A minibinder against a cyanobacterial SMI1/KNR4 family protein

The target is an SMI1/KNR4 family protein from Cyanobacteriota, or possibly one domain of it, and the binder has 68 residues.

Target sequence: MQKTDITSFPVPDRVQDDWQFAEVWIEPMLSPPYILLLLGEESGSCRIFDPAKNYTVIFASSTYDEAQHWLLEDEYEPLEGRLSASELQ

Starting design: MSREEVRRRFAEKFGSRLEEIRRSLRYEAAERMAEESLESLLEKVSEYLGFEAQEENVIDLLYAIVNR

Every verdict on binding here comes from a computed assessment of a predicted structure, and nothing is measured.

The starting design meets the target with two helices. On helix 1, the binder's F10 and F14 rest on the target's strand residue V24. F14 also reaches the target loop from L79 to L83, as do the binder's K13, R17 and L18. The binder's M1, R9 and V66 gather around L88, near the target's C terminus.

Helix 2 runs from the target's proline-rich loop at S31 to P33 across a largely hydrophobic strand surface. The binder's F51 and Q54 meet the target's I35, its L61 and L62 meet the target's L37, and its I65 meets the target's W19 and L39. Each round makes one mutation in the incumbent, the best binder design so far.

1. M to Q at position 1 brings a large predicted loss. The methionine, at the binder's N terminus, lies against the target's L88, whereas the glutamine variant cannot be placed with confidence. An amide is much more polar than a thioether, so the likely cost is a hydrophobic contact with that leucine.

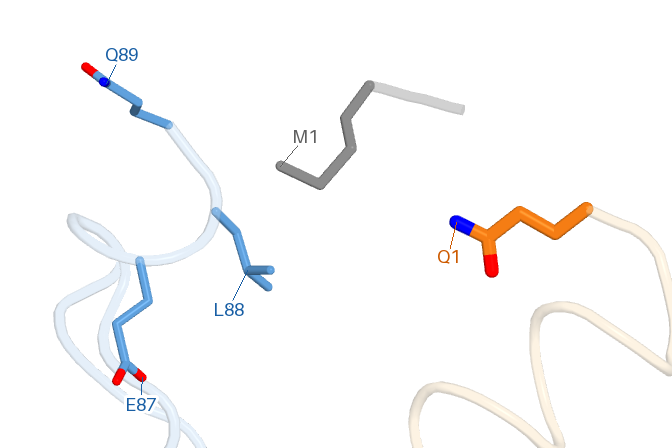
M to Q at position 1, overlaid on the incumbent's pose, with the old side chain gray, the new one orange and the target's E87, L88 and Q89 blue. Throughout, dashed lines are the polar contacts of just the one model drawn; only those that persist from model to model count as bonds in the text.

2. F to M at position 14 makes a far poorer predicted binder. From helix 1, the phenyl ring spans the target's V24, L79, G81, R82 and L83. No reliable pose emerges with methionine, which is hydrophobic but flexible and probably cannot replace a broad, rigid face between strand and loop.

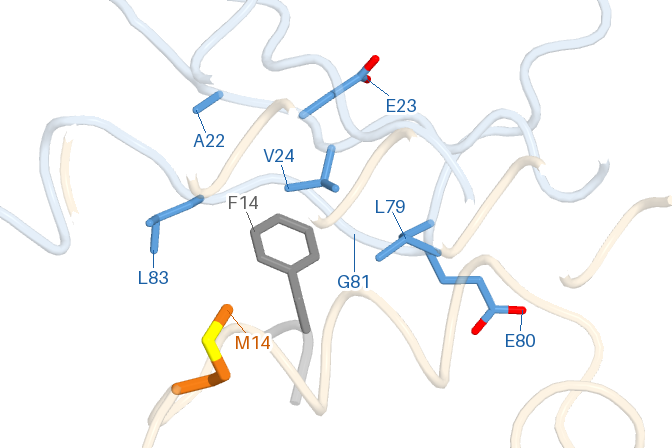
F to M at position 14, overlaid on the incumbent's pose near the target's V24, L79, G81 and L83.

3. E to S at position 47 leaves computed binding about level. The glutamate on helix 2 lies along the target's S31, P32 and P33, and serine exchanges that packing for a hydrogen bond to S31. The trade appears even, suggesting that the negative charge matters little. The incumbent keeps E47.

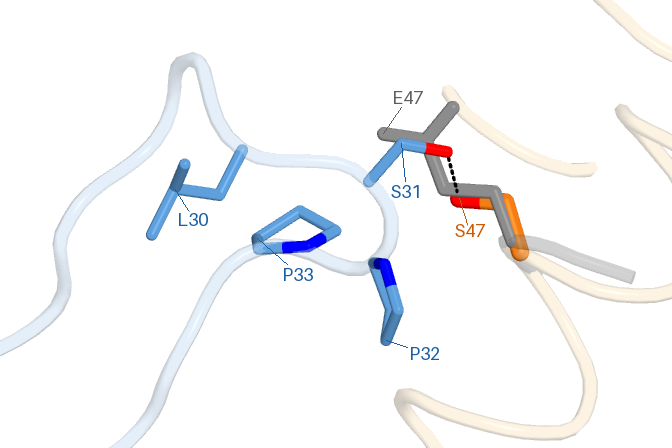
E to S at position 47, beside the target's L30, S31, P32 and P33.

4. With L to I at position 61, computed binding goes down sharply. This helix 2 leucine nestles among the target's L37, F49 and Y55, and the variant's placement is uncertain. The two residues are isomers, so shape is the probable cause: isoleucine branches next to the backbone, which shifts its bulk and suits a helix less well.

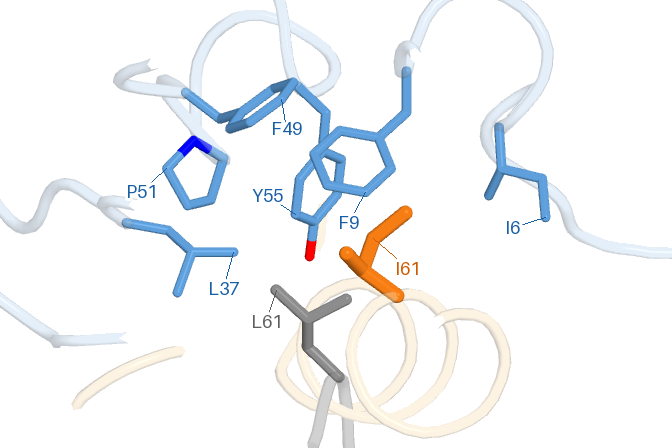
L to I at position 61, with the target's L37, F49, P51 and Y55.

5. K to R at position 13 comes out far behind in the prediction. The lysine on helix 1 leans on the target's R82 and L83, hydrogen bonds to the R82 backbone and forms a salt bridge with the target's E87. Arginine keeps the charge but yields no dependable pose. Its wider, flat head group may not fit an arrangement that suits a compact amine.

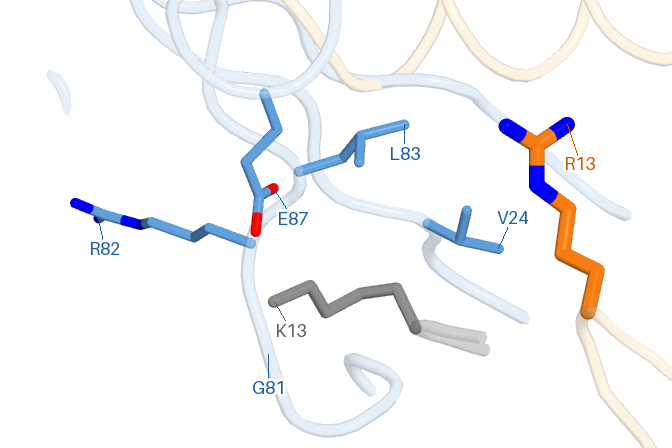
K to R at position 13, overlaid on the incumbent's pose near the target's R82, L83 and E87.

6. F to Y at position 51 underperforms in silico. The helix 2 phenylalanine contacts the target's I26, P33 and I35, all nonpolar. The variant's contacts are unresolved, but the added hydroxyl plausibly crowds this patch or gives up water without finding a hydrogen-bond partner.

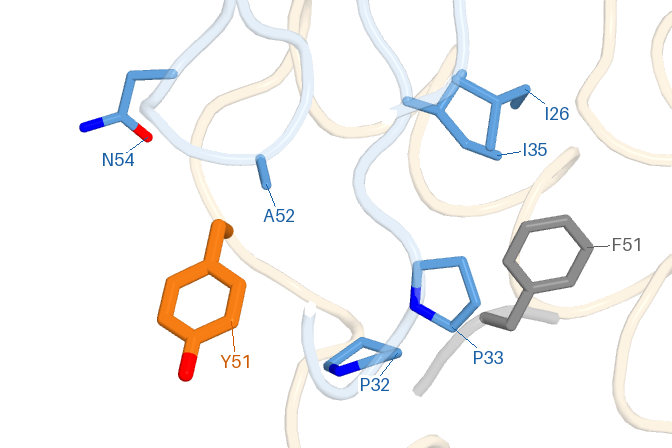
F to Y at position 51, overlaid on the incumbent's pose near the target's I26, P33 and I35.

7. R to Y at position 9 gives a steep predicted loss. From helix 1, arginine donates a hydrogen bond to the backbone of the target's E87 and lies against the neighbouring L88. With tyrosine the prediction does not settle on a complex, perhaps because a stiff ring cannot reach both partners.

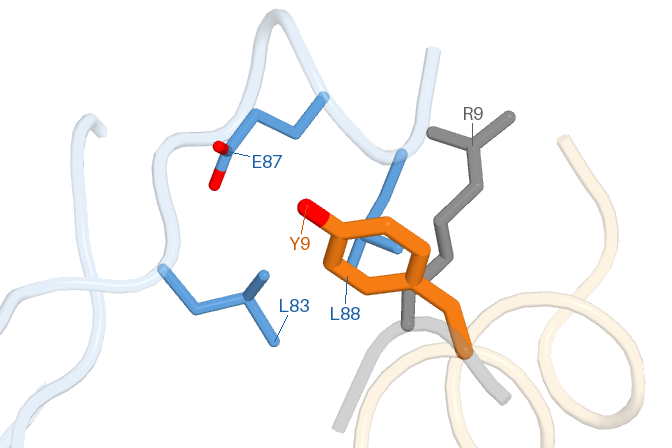
R to Y at position 9, overlaid on the incumbent's pose near the target's L83, E87 and L88.

8. R to F at position 9 also falls far behind in the prediction, without a trustworthy pose. Phenylalanine could in principle cover the target's L88, but its side chain cannot bond to the target's backbone. Taken together, the two aromatic mutations suggest that this site relies on arginine's reach, hydrogen bonding or charge.

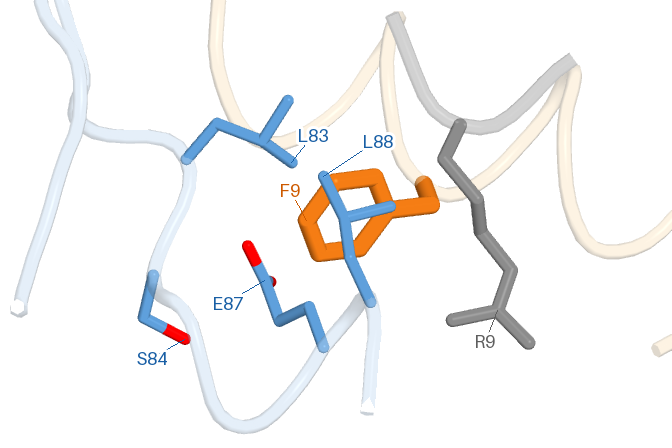
R to F at position 9, overlaid on the incumbent's pose near the target's L83, S84, E87 and L88.

9. Q to Y at position 54 roughly matches the incumbent in silico. The glutamine on helix 2 hydrogen bonds to the target's backbone at P33 and I35 and also rests on I35. Tyrosine gives up those bonds and spreads over the target's P32, P33, Y34, I35 and A52, while the binder's A64 newly touches the target's F9. Wider packing seems to offset the lost bonds, and Q54 stays.

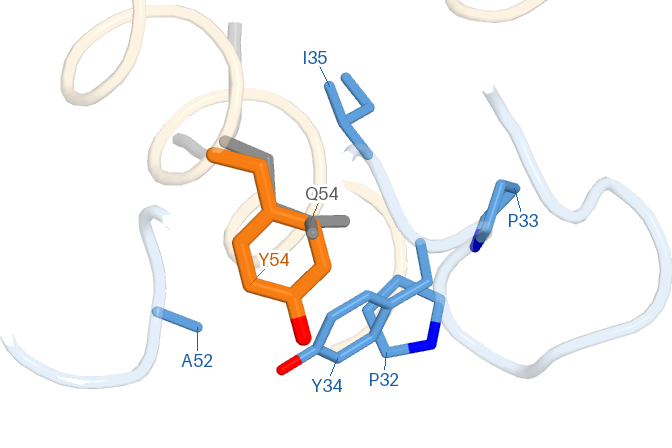
Q to Y at position 54, with the target's P32, P33, Y34, I35 and A52.

10. L to S at position 61 produces a much poorer predicted binder. The model offers no firm placement, but serine is small and polar, and it presumably leaves vacant the hydrophobic space that leucine fills between the target's L37, F49 and Y55.

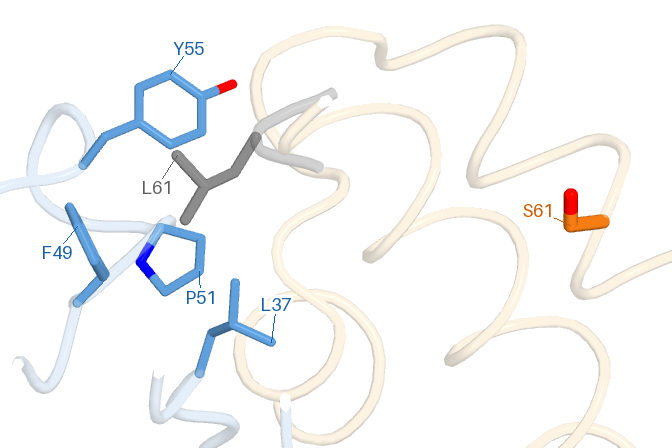
L to S at position 61, overlaid on the incumbent's pose near the target's L37, F49 and Y55.

11. F to Y at position 14 sends computed binding far down. The ring that lies between the target's V24 and its L79 to L83 loop is retained, yet the pose becomes uncertain. Since only a hydroxyl is added, the site probably lacks either the room or a polar partner for it.

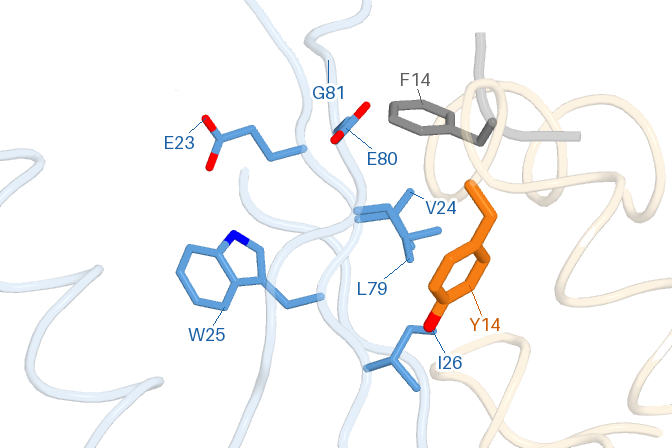
F to Y at position 14, overlaid on the incumbent's pose near the target's V24, I26, L79 and G81.

12. L to P at position 61 underperforms heavily in silico, and no convincing complex is modelled. Proline lacks leucine's reach toward the target's L37, F49 and Y55. It also has no backbone amide hydrogen, so it may distort helix 2 and displace neighbouring contacts.

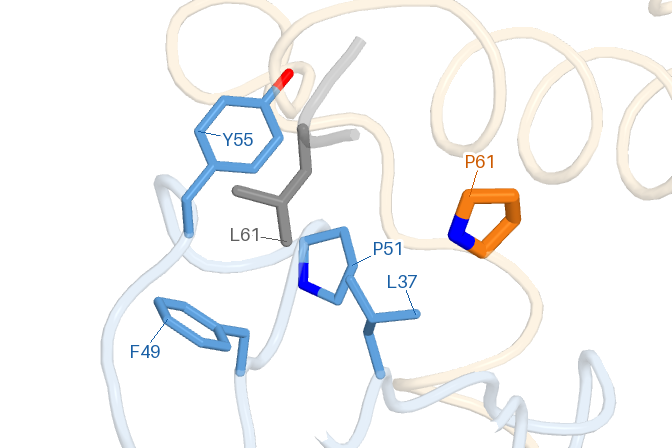
L to P at position 61, overlaid on the incumbent's pose near the target's L37, F49 and Y55.

13. For V to Y at position 58, the result is a large predicted loss. The valine touches the target's P51 from the contact face of helix 2. The variant cannot be positioned reliably, and a reasonable inference is that so large a ring holds the helix away from the target.

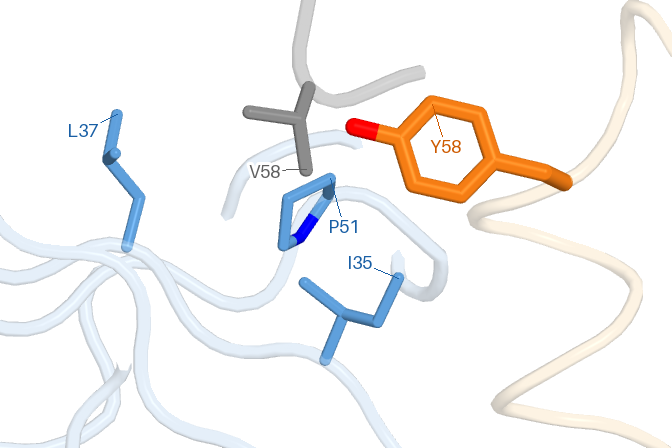
V to Y at position 58, overlaid on the incumbent's pose near the target's I35, L37 and P51.

14. Q to E at position 54 comes out behind in the prediction, with its pose in doubt. Glutamate has nearly glutamine's shape but cannot donate a side-chain hydrogen bond to the target's backbone around P33 and I35. Tyrosine also forgoes the backbone bonds, but supplies packing in return. Glutamate probably offers no such compensation and sets a negative charge near carbonyl oxygens.

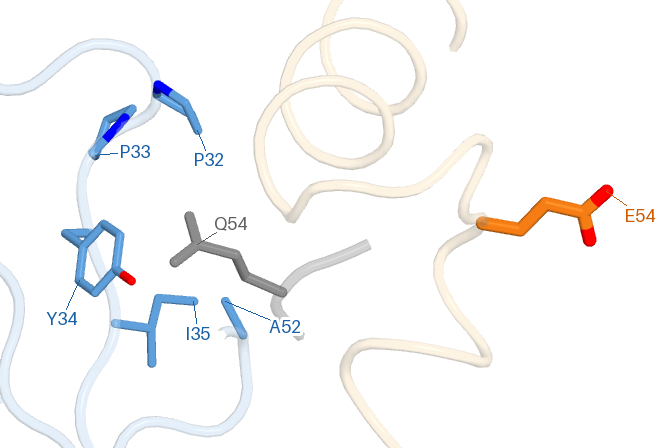
Q to E at position 54, overlaid on the incumbent's pose near the target's P33, Y34 and I35.

15. V to M at position 66 lowers computed binding greatly. Near the end of helix 2, the valine meets the target's L88, which the binder's M1 and R9 also touch. The longer methionine may crowd this cluster, although the modelled complex is too uncertain to show it.

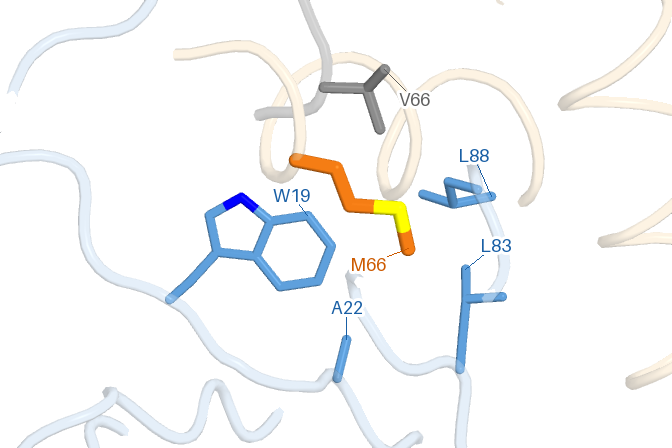
V to M at position 66, with the target's W19, A22, L83 and L88.

16. F to R at position 14 is a far poorer predicted binder and has no well-defined pose. Arginine puts a charge where the ring meets the target's V24, L79 and L83, close to the target's own R82. Alongside methionine and tyrosine, it points to a site that needs both the shape and the nonpolar character of phenylalanine.

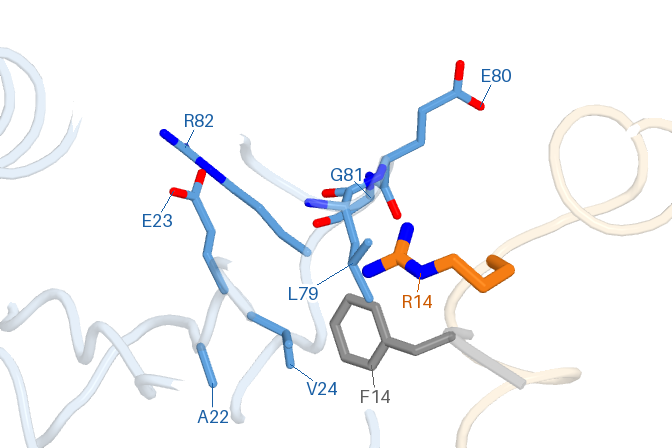
F to R at position 14, overlaid on the incumbent's pose near the target's V24, L79, G81 and R82.

17. S to R at position 24 brings a large predicted gain. The serine on helix 1 has no consistent contact with the target, whereas arginine reaches the backbone of the target's P28 and hydrogen bonds to it. Elsewhere, the binder's R17 gains a salt bridge with the target's E77, and the binder's K13 and I21 pick up the target's G81 and P33, respectively. The new anchor appears to seat helix 1 more fully without sacrificing an existing contact. This variant becomes the incumbent.

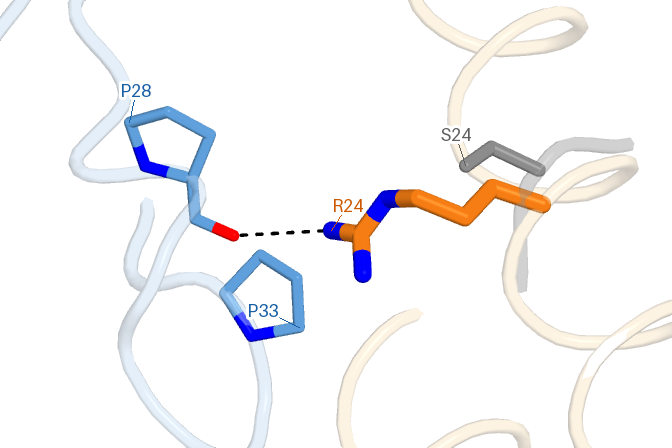
S to R at position 24, beside the target's P28 and P33.

18. I to L at position 65 outperforms the new incumbent in silico. On helix 2, both residues lie against the target's W19 and L39. The binder's V58 gains contact with the target's L37 as the binder's L62 loses it, and the binder's K13 parts from the target's G81. These shifts do not clearly explain the result, though leucine may fit the patch or the helix more comfortably. The mutation is kept.

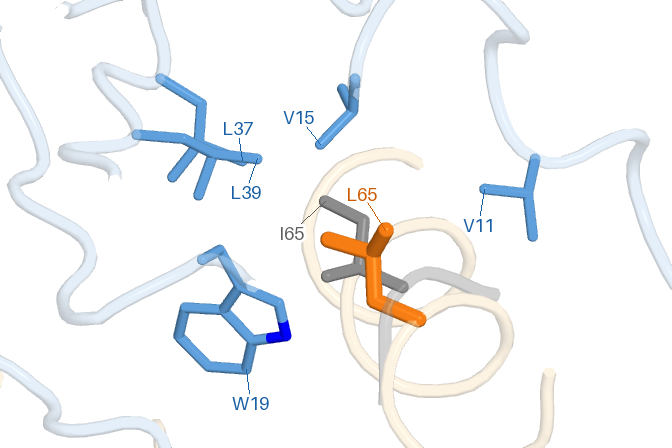
I to L at position 65, with the target's V11, V15, W19, L37 and L39.

The best design overall combines S to R at position 24 with I to L at position 65. It is a far better predicted binder than the starting design, and its interface is modelled with confidence.

Final design: MSREEVRRRFAEKFGSRLEEIRRRLRYEAAERMAEESLESLLEKVSEYLGFEAQEENVIDLLYALVNR

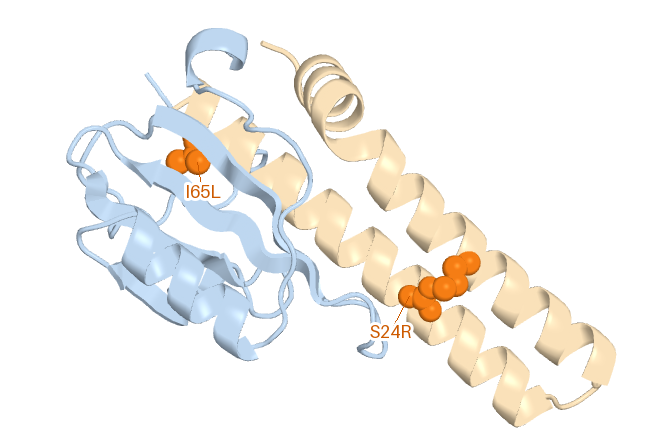
The final complex, with the target pale blue, the binder pale orange and the binder's changed side chains, R24 and L65, as orange spheres.

Against this target, the predictions favor a closely fitted hydrophobic core. They call for phenylalanine at binder position 14, between the target's V24 and its L79 to L83 loop, and leucine at position 61, against the target's L37, F49 and Y55. Among the residues tried, they also prefer phenylalanine at 51, compact valines at 58 and 66, methionine at 1 and leucine at 65.

Around that core, the predictions favor long polar side chains that reach the target's backbone: arginine at 9 for the target's E87, lysine at 13 for its R82, and arginine at 24 for its P28. Position 47 accepts glutamate or serine, and position 54 accepts glutamine's hydrogen bonds or tyrosine's packing. The changes they disfavor are added polarity on the hydrophobic face, proline at 61, extra bulk at 58 or 66, aromatic rings at 9 and negative charge at 54. Even conservative swaps at established contacts can be costly, and the largest predicted gain comes from giving an unengaged position the reach to make a new hydrogen bond.